Changing an antibody Fv against an HMA domain-containing protein

The starting design is an antibody Fv that sits across the strands, loops and helical surface of an HMA domain-containing protein from Gemmatimonadota. All structures and outcomes here come from computation, and none is measured.

Target: MAEPKECGCHVRPLEPKAVPPDRATVTACLAVWGMGCPNCATRVRNALVGLQGVAATYVSLAPPIASVRYDPASVTESDLIAAVAGAAAGTSHEYWARILL

Starting design: VH: EVQLQESGPSLVKPSQTLSLTCSVTGDSIASKDISWIRKFPGNKLEYMGYISYSGTTYYHPSLKSRISITRDTSKNQHYLQLSSVTTEDTATYYCANLPRDYWGEGTLVTVSA VL: DIVLTQSPATLSVTPGDSVSLSCRASQSISSLLHWYQQKSHESPRLLIKYATTLESGIPSRFSGSGSGTDFTLSINSVETEDFGMYFCQQRLTPPLTFGGGTKLEIK

Co-folded model of the target and the binder:
Amino acid sequence: MAEPKECGCHVRPLEPKAVPPDRATVTACLAVWGMGCPNCATRVRNALVGLQGVAATYVSLAPPIASVRYDPASVTESDLIAAVAGAAAGTSHEYWARILL
Amino acid sequence: EVQLQESGPSLVKPSQTLSLTCSVTGDSIASKDISWIRKFPGNKLEYMGYISYSGTTYYHPSLKSRISITRDTSKNQHYLQLSSVTTEDTATYYCANLPRDYWGEGTLVTVSA
Amino acid sequence: DIVLTQSPATLSVTPGDSVSLSCRASQSISSLLHWYQQKSHESPRLLIKYATTLESGIPSRFSGSGSGTDFTLSINSVETEDFGMYFCQQRLTPPLTFGGGTKLEIK
């Protein structure tokens, strides 16, 4: 295994957030490129769950996907893709995503 | 300090395969992403593709039928192969780790009969 | 592909002038735009990341602004070492396309 410090040091998972009960949510599934270790997956998860209107995120390395439950009035699919791309900031990695149907 | 250096033939004949090596010194490449970018005459830059530190590749759609990006982590080397070249593939070729802004010096490859 | 259109193609200036270089994206790329400098016989060098963040070691006379589709690189009081090519690059999704470049040259 590669040393964890190149994926970034310890990355603490953010807590899931409650979405207000009067809001409808939908689920998007994303293919994600560039993740190679658990820290990468946690970083992508944190970036997605950190968006206002995202209630829950699950990220897998194998297969490399993210499942995101979110309020589509607050967050768009483009916002999800941008959050994945931005999650690599400050690291030696690059991530990107595509919406799966 | 990380250094990247491209190497390979400077002259390739049409229809042959262009093969370049990116040698990395200073850090392990097993945890770093490497992109290949080329600069055409006229100062146009083209993103060709990349390989992640986990080995996952991306290829520009216009090159997908002709390009292969691979690596040997034990040698700290990455490889670019571009098959069926034409004179339009004449360019300076770079390997780069874009997040850390590490670039090789570039190597000019001329495709000429 | 996301197309990045840079203007002008060439800027001829005298050292000490202040300049702005434009980059327009064919679709929103949020703030996921980087600016590069490439001097003759050198590899590209990152100046600005994420539209506005100055890379470590880059002089403060460089700055970036914009989001969405319209982005600007500004150089306050151009110095002789600043002449060369400037490229924008989008980092939203592959292919990570570059703009066509702006040449900054001495008048």

Binder residues are marked HC (heavy chain) or LC (light chain), and unmarked residues are the target's. Numbering is sequential along each chain.

HC Y50, LC P94 and LC L96 gather around W96 on a target strand. HC P99 lies along loop residues S92 to E94, and LC R91 forms a salt bridge with E94. HC Y53 reaches G36 and C37, while LC L32 and LC L92 cover the helix at I81, A82 and A85. Each variant is made from the parent, the best design so far.

We begin with T to S at HC position 57, where threonine grazes W33. Against the parent, the computed outcome is negative for binding. Serine holds no steady contact, and HC D33 loses its hydrogen bond to the E94 backbone. Threonine's branch may help shape the loop, and it stays.

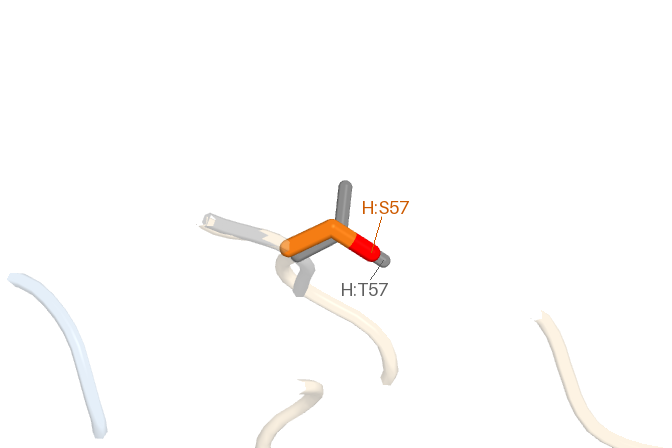
T to S at HC position 57, old side chain gray and new orange, with no target residue (blue in other close-ups) near enough to draw. Only one of the repeated predictions is pictured each time, with dashes for its possible hydrogen bonds; a bond that most other predictions lack is treated as absent in the text.

Next is D to G at HC position 101, a CDR-H3 residue with no stable target contact. In the model, this appears to boost binding. Glycine makes no contact either, but HC S35 gains a hydrogen bond to E94 and HC I29 meets C7. The effect is presumably indirect, perhaps through a more flexible loop. This variant becomes the parent.

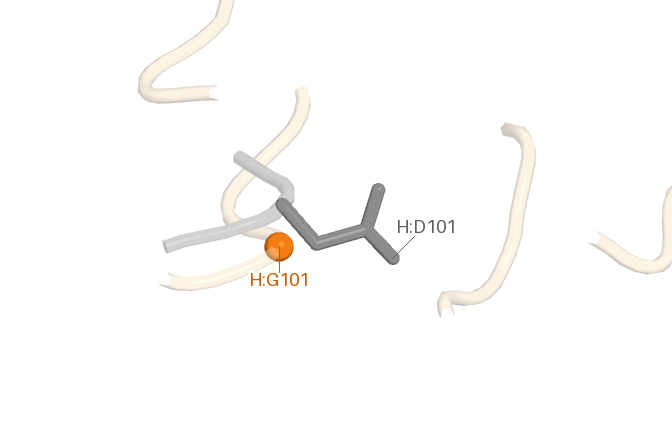
D to G at HC position 101, with no target residue near enough to draw.

P to F at HC position 99 comes with Y to R at LC position 50. The proline lines S92, H93 and E94, and the tyrosine rests on A89 and bonds to its backbone. Predicted affinity is far lower than the parent's. The binder shifts, with phenylalanine against G34, E94 and W96 and arginine bonding to the H93 backbone. Either bulk or charge could be responsible, and neither change is kept.

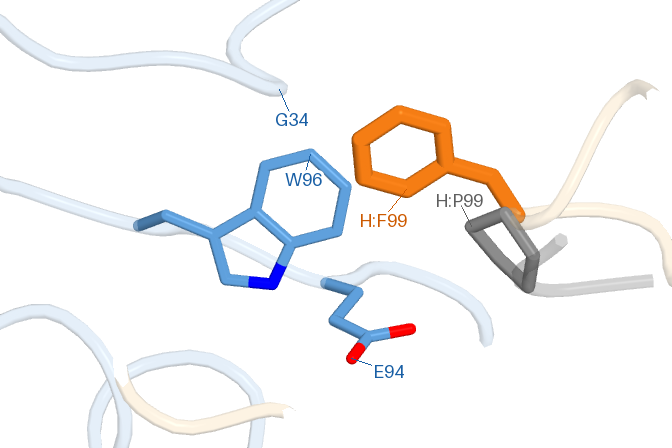
P to F at HC position 99 beside G34, E94 and W96, with the parent overlaid on the variant's pose.

Three changes arrive together: S to H at HC position 35, T to Q at HC position 56, and P to L at LC position 94. The serine bonds to E94, the threonine brushes W33, and the proline touches W96. The combination is predicted to help binding. Histidine keeps the E94 bond and adds packing against E94 and W96. Glutamine lies on W33 and bonds to the V32 and G34 backbone, while leucine spans both tryptophans. The larger side chains probably fill gaps, though this variant cannot apportion credit. All three carry forward.

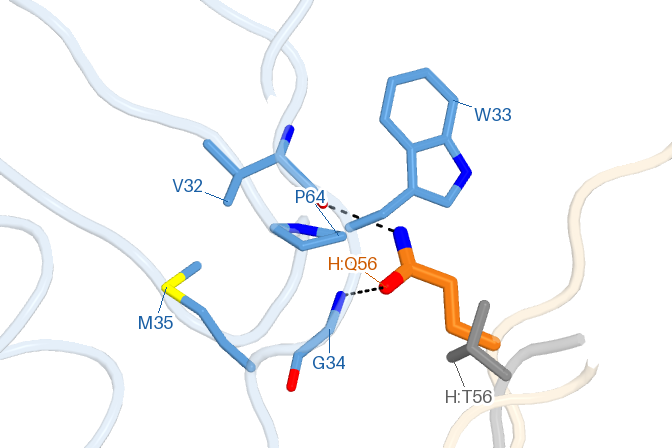
T to Q at HC position 56, with V32, W33, G34, M35 and P64.

L to G at LC position 96 removes a side chain that leans on W96. The predicted binding outlook is negative. Glycine scarcely reaches the tryptophan, and the contacts around it loosen: HC H35 loses its packing and LC R91 its backbone bond. Leucine seems to support this cluster, and it stays.

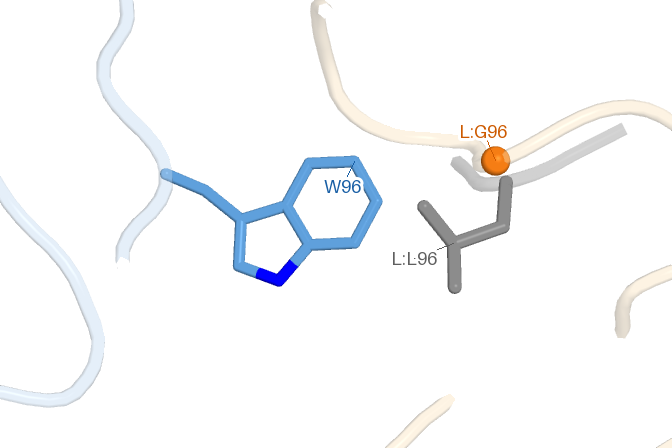
L to G at LC position 96, beside target W96.

Q to S at HC position 56 replaces the residue that engages V32, W33 and G34. Modelled binding goes down sharply. Serine has no lasting contact, the binder moves, and neighbouring CDR-H2 contacts with W33 and M35 disappear. Serine is polar but probably too short to reach the target backbone, so glutamine remains.

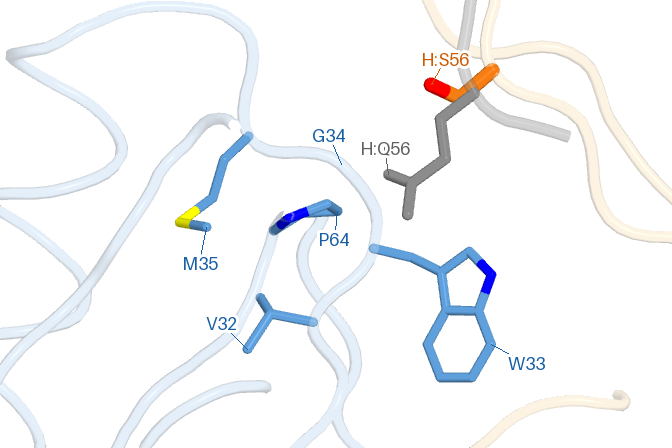
Q to S at HC position 56, with V32, W33, G34, M35 and P64.

D to W at HC position 33 is paired with Y to L at HC position 50. The aspartate sits near the similarly charged E94, and the tyrosine touches W33 and W96. The computed result is strongly negative for binding. The new tryptophan covers G34, H93, E94 and W96, but leucine reaches only W96, and HC Y53 loses its bond to G36. Crowding, lost aromatic packing or both may explain this. The parent stands.

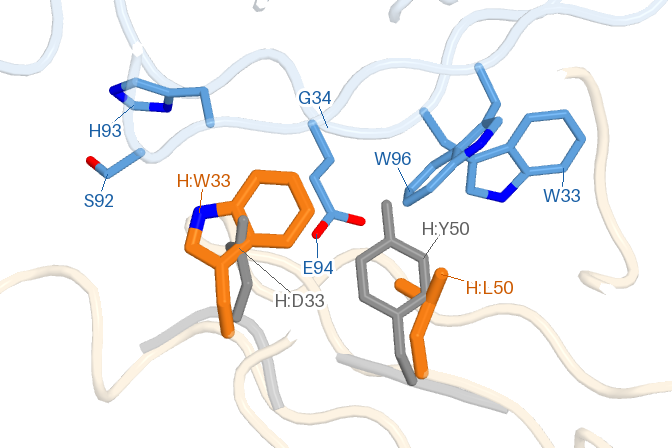
D to W at HC position 33 and Y to L at HC position 50, with W33, G34, H93, E94 and W96.

Another variant combines Q to V at HC position 56, T to E at HC position 57, and Y to F at LC position 50. In the parent these residues respectively bond to V32 and G34, make a backbone bond to W33, and touch A89. In the prediction, the set appears to compromise binding severely. The binder cannot be placed reliably, so there are no contacts to interpret. Valine's lack of an amide is one plausible cause, and all three changes are dropped.

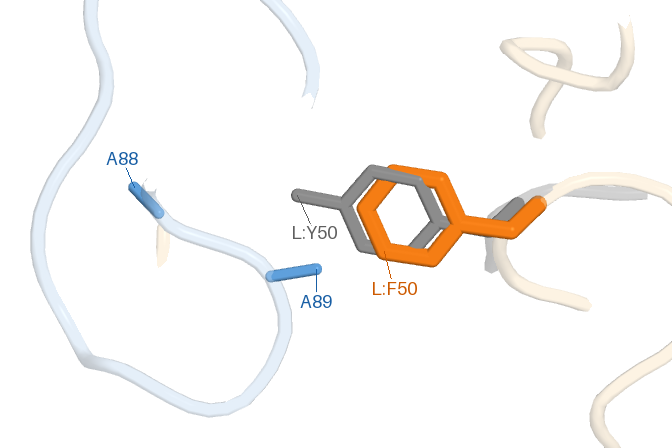
Y to F at LC position 50 near A88 and A89, with the variant overlaid on the parent's pose.

Y to N at HC position 50 accompanies S to T at HC position 54. The tyrosine bridges both target tryptophans, and the serine bonds to the M35 backbone. Expected affinity is lower than the parent's. Asparagine finds no steady partner, threonine rests on G36, and the salt bridge from LC R91 to E94 is lost. The missing ring is a likely contributor, though it is not tested alone. Neither change survives.

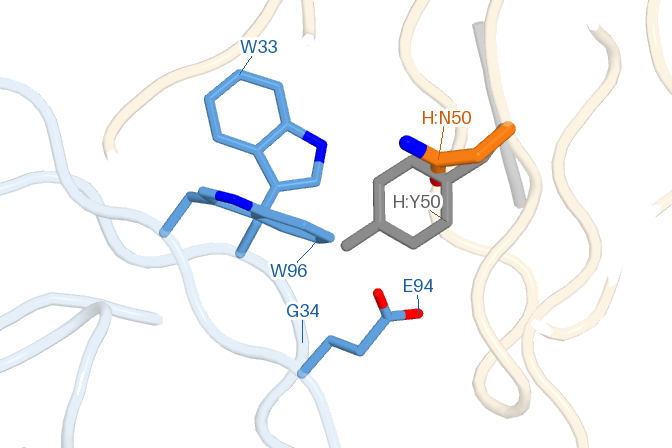
Y to N at HC position 50, with W33, G34, E94 and W96.

Now take K to R at HC position 32, Y to R at HC position 50, and T to D at LC position 93. The lysine has no regular contact, the tyrosine meets W33 and W96, and the threonine skims W96 and A97. Together these are predicted to hurt binding badly. No dependable arrangement emerges, so a poor fit of charge beside the tryptophans is only a guess. The parent is retained.

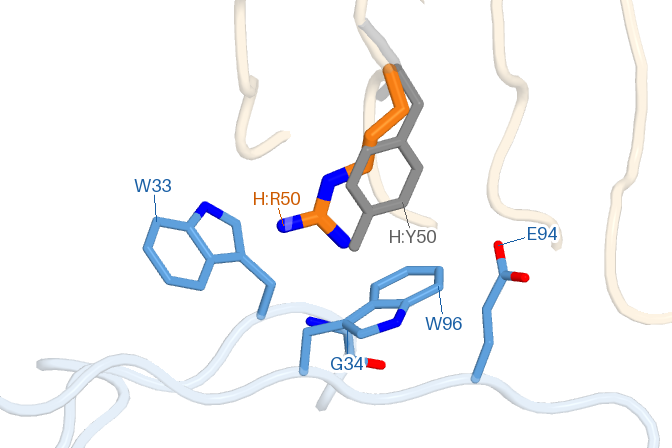
Y to R at HC position 50 near W33, G34, E94 and W96, with the variant overlaid on the parent's pose.

D to Y at HC position 33 replaces only the aspartate beside E94. The modelled outlook for binding is negative. Tyrosine packs against G34, H93 and E94 and bonds to the first two, but HC Y53 loses its G36 bond, and HC T57 and HC Y58 lose contacts with W33. As with tryptophan here, a large ring may gain contacts at its neighbours' expense. Aspartate stays.

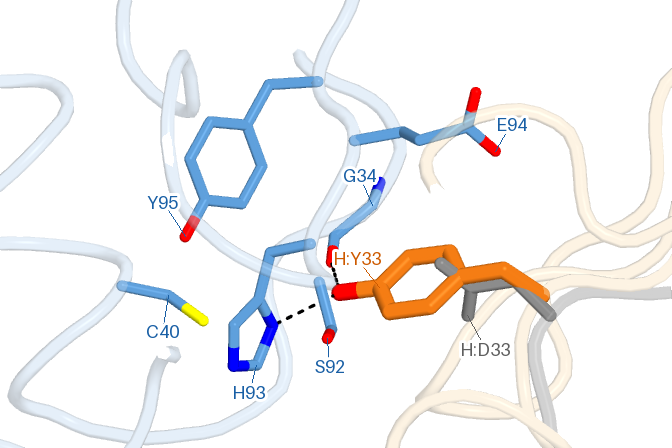
D to Y at HC position 33, with G34, C40, S92, H93, E94 and Y95.

S to A at HC position 54 comes with T to E at LC position 93. The serine bonds to the M35 backbone, and the threonine lightly touches W96 and A97. Predicted binding goes up. Alanine only brushes M35 and G36, and glutamate only grazes W96, so the contacts do not explain the gain. Both changes enter the parent.

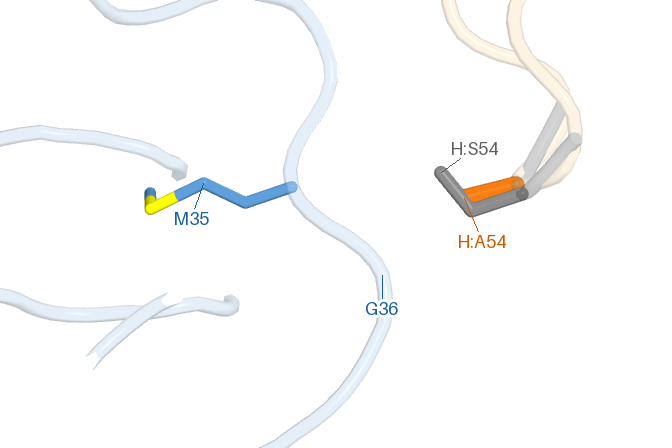
S to A at HC position 54, beside M35 and G36.

H to S at HC position 35 restores the starting residue where histidine bonds to E94 and packs against E94 and W96. The computed effect on binding is strongly negative. Serine hardly reaches E94, and LC R91 loses its packing on W96. This single change suggests that histidine matters in itself, probably by filling space while offering a hydrogen bond. It is kept.

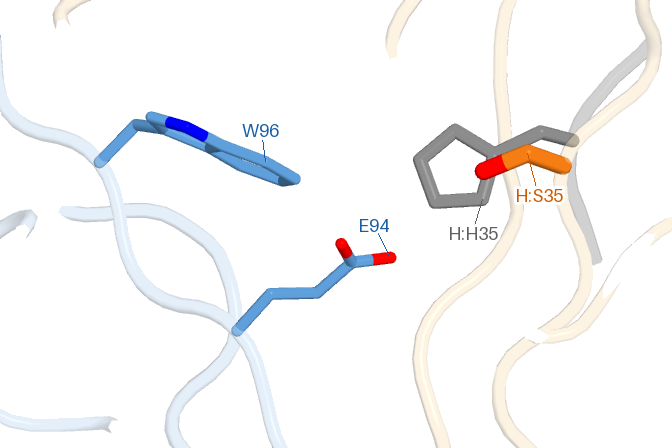
H to S at HC position 35, beside E94 and W96.

L to R at LC position 94 alters a residue lying across W33 and W96. In the model, this appears to weaken binding greatly. Arginine still touches both rings, but HC H35 loses its bond to E94. A long, charged side chain may unsettle this largely nonpolar cluster, and leucine remains.

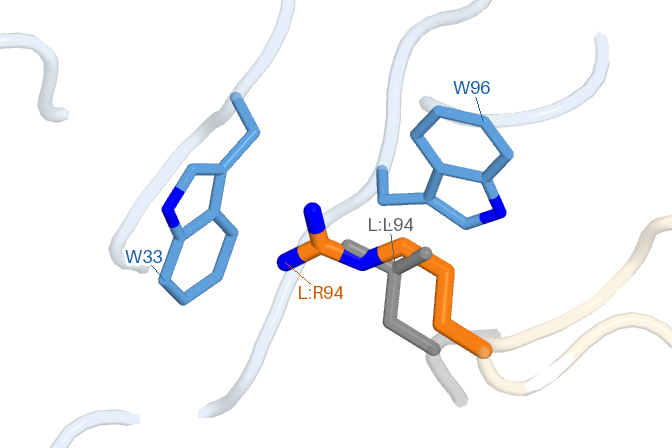
L to R at LC position 94, beside W33 and W96.

Y to F at HC position 53 changes a tyrosine that bonds to the G36 backbone and lies against G36, C40 and H93. Predicted affinity is about the same as the parent's. Phenylalanine loses the bond but keeps the packing and adds M35, suggesting that the ring matters more than the hydroxyl. The parent is unchanged.

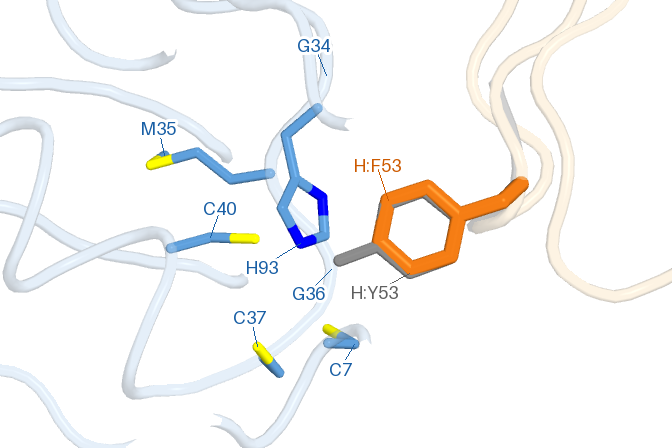
Y to F at HC position 53, with M35, G36, C37, C40 and H93.

The best design overall carries HC H35, HC A54, HC Q56, HC G101, LC E93 and LC L94. It is predicted to bind far better than the start, and its interface is modelled with confidence.

Final design: VH: EVQLQESGPSLVKPSQTLSLTCSVTGDSIASKDIHWIRKFPGNKLEYMGYISYAGQTYYHPSLKSRISITRDTSKNQHYLQLSSVTTEDTATYYCANLPRGYWGEGTLVTVSA VL: DIVLTQSPATLSVTPGDSVSLSCRASQSISSLLHWYQQKSHESPRLLIKYATTLESGIPSRFSGSGSGTDFTLSINSVETEDFGMYFCQQRLELPLTFGGGTKLEIK

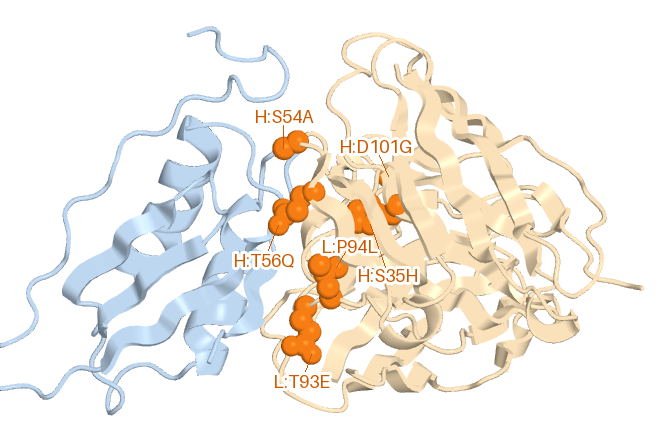
The final complex, target pale blue and binder pale orange, with side chains that differ from the start as orange spheres.

The predictions favor a binder that encloses W33 and W96 with aromatic and nonpolar side chains, here HC Y50, HC Y58, LC L94 and LC L96. Around them, they favor polar residues with reach: glutamine at HC position 56 for the V32 and G34 backbone, and histidine at HC position 35 for E94, alongside the LC R91 salt bridge. Either tyrosine or phenylalanine serves at HC position 53, and glycine is preferred to aspartate at HC position 101. They argue against shrinking HC H35, HC Q56, HC T57 or LC L96, putting large rings at HC position 33, or placing arginine at LC position 94. Replacing HC Y50 also looks risky, though it is only ever changed along with other residues.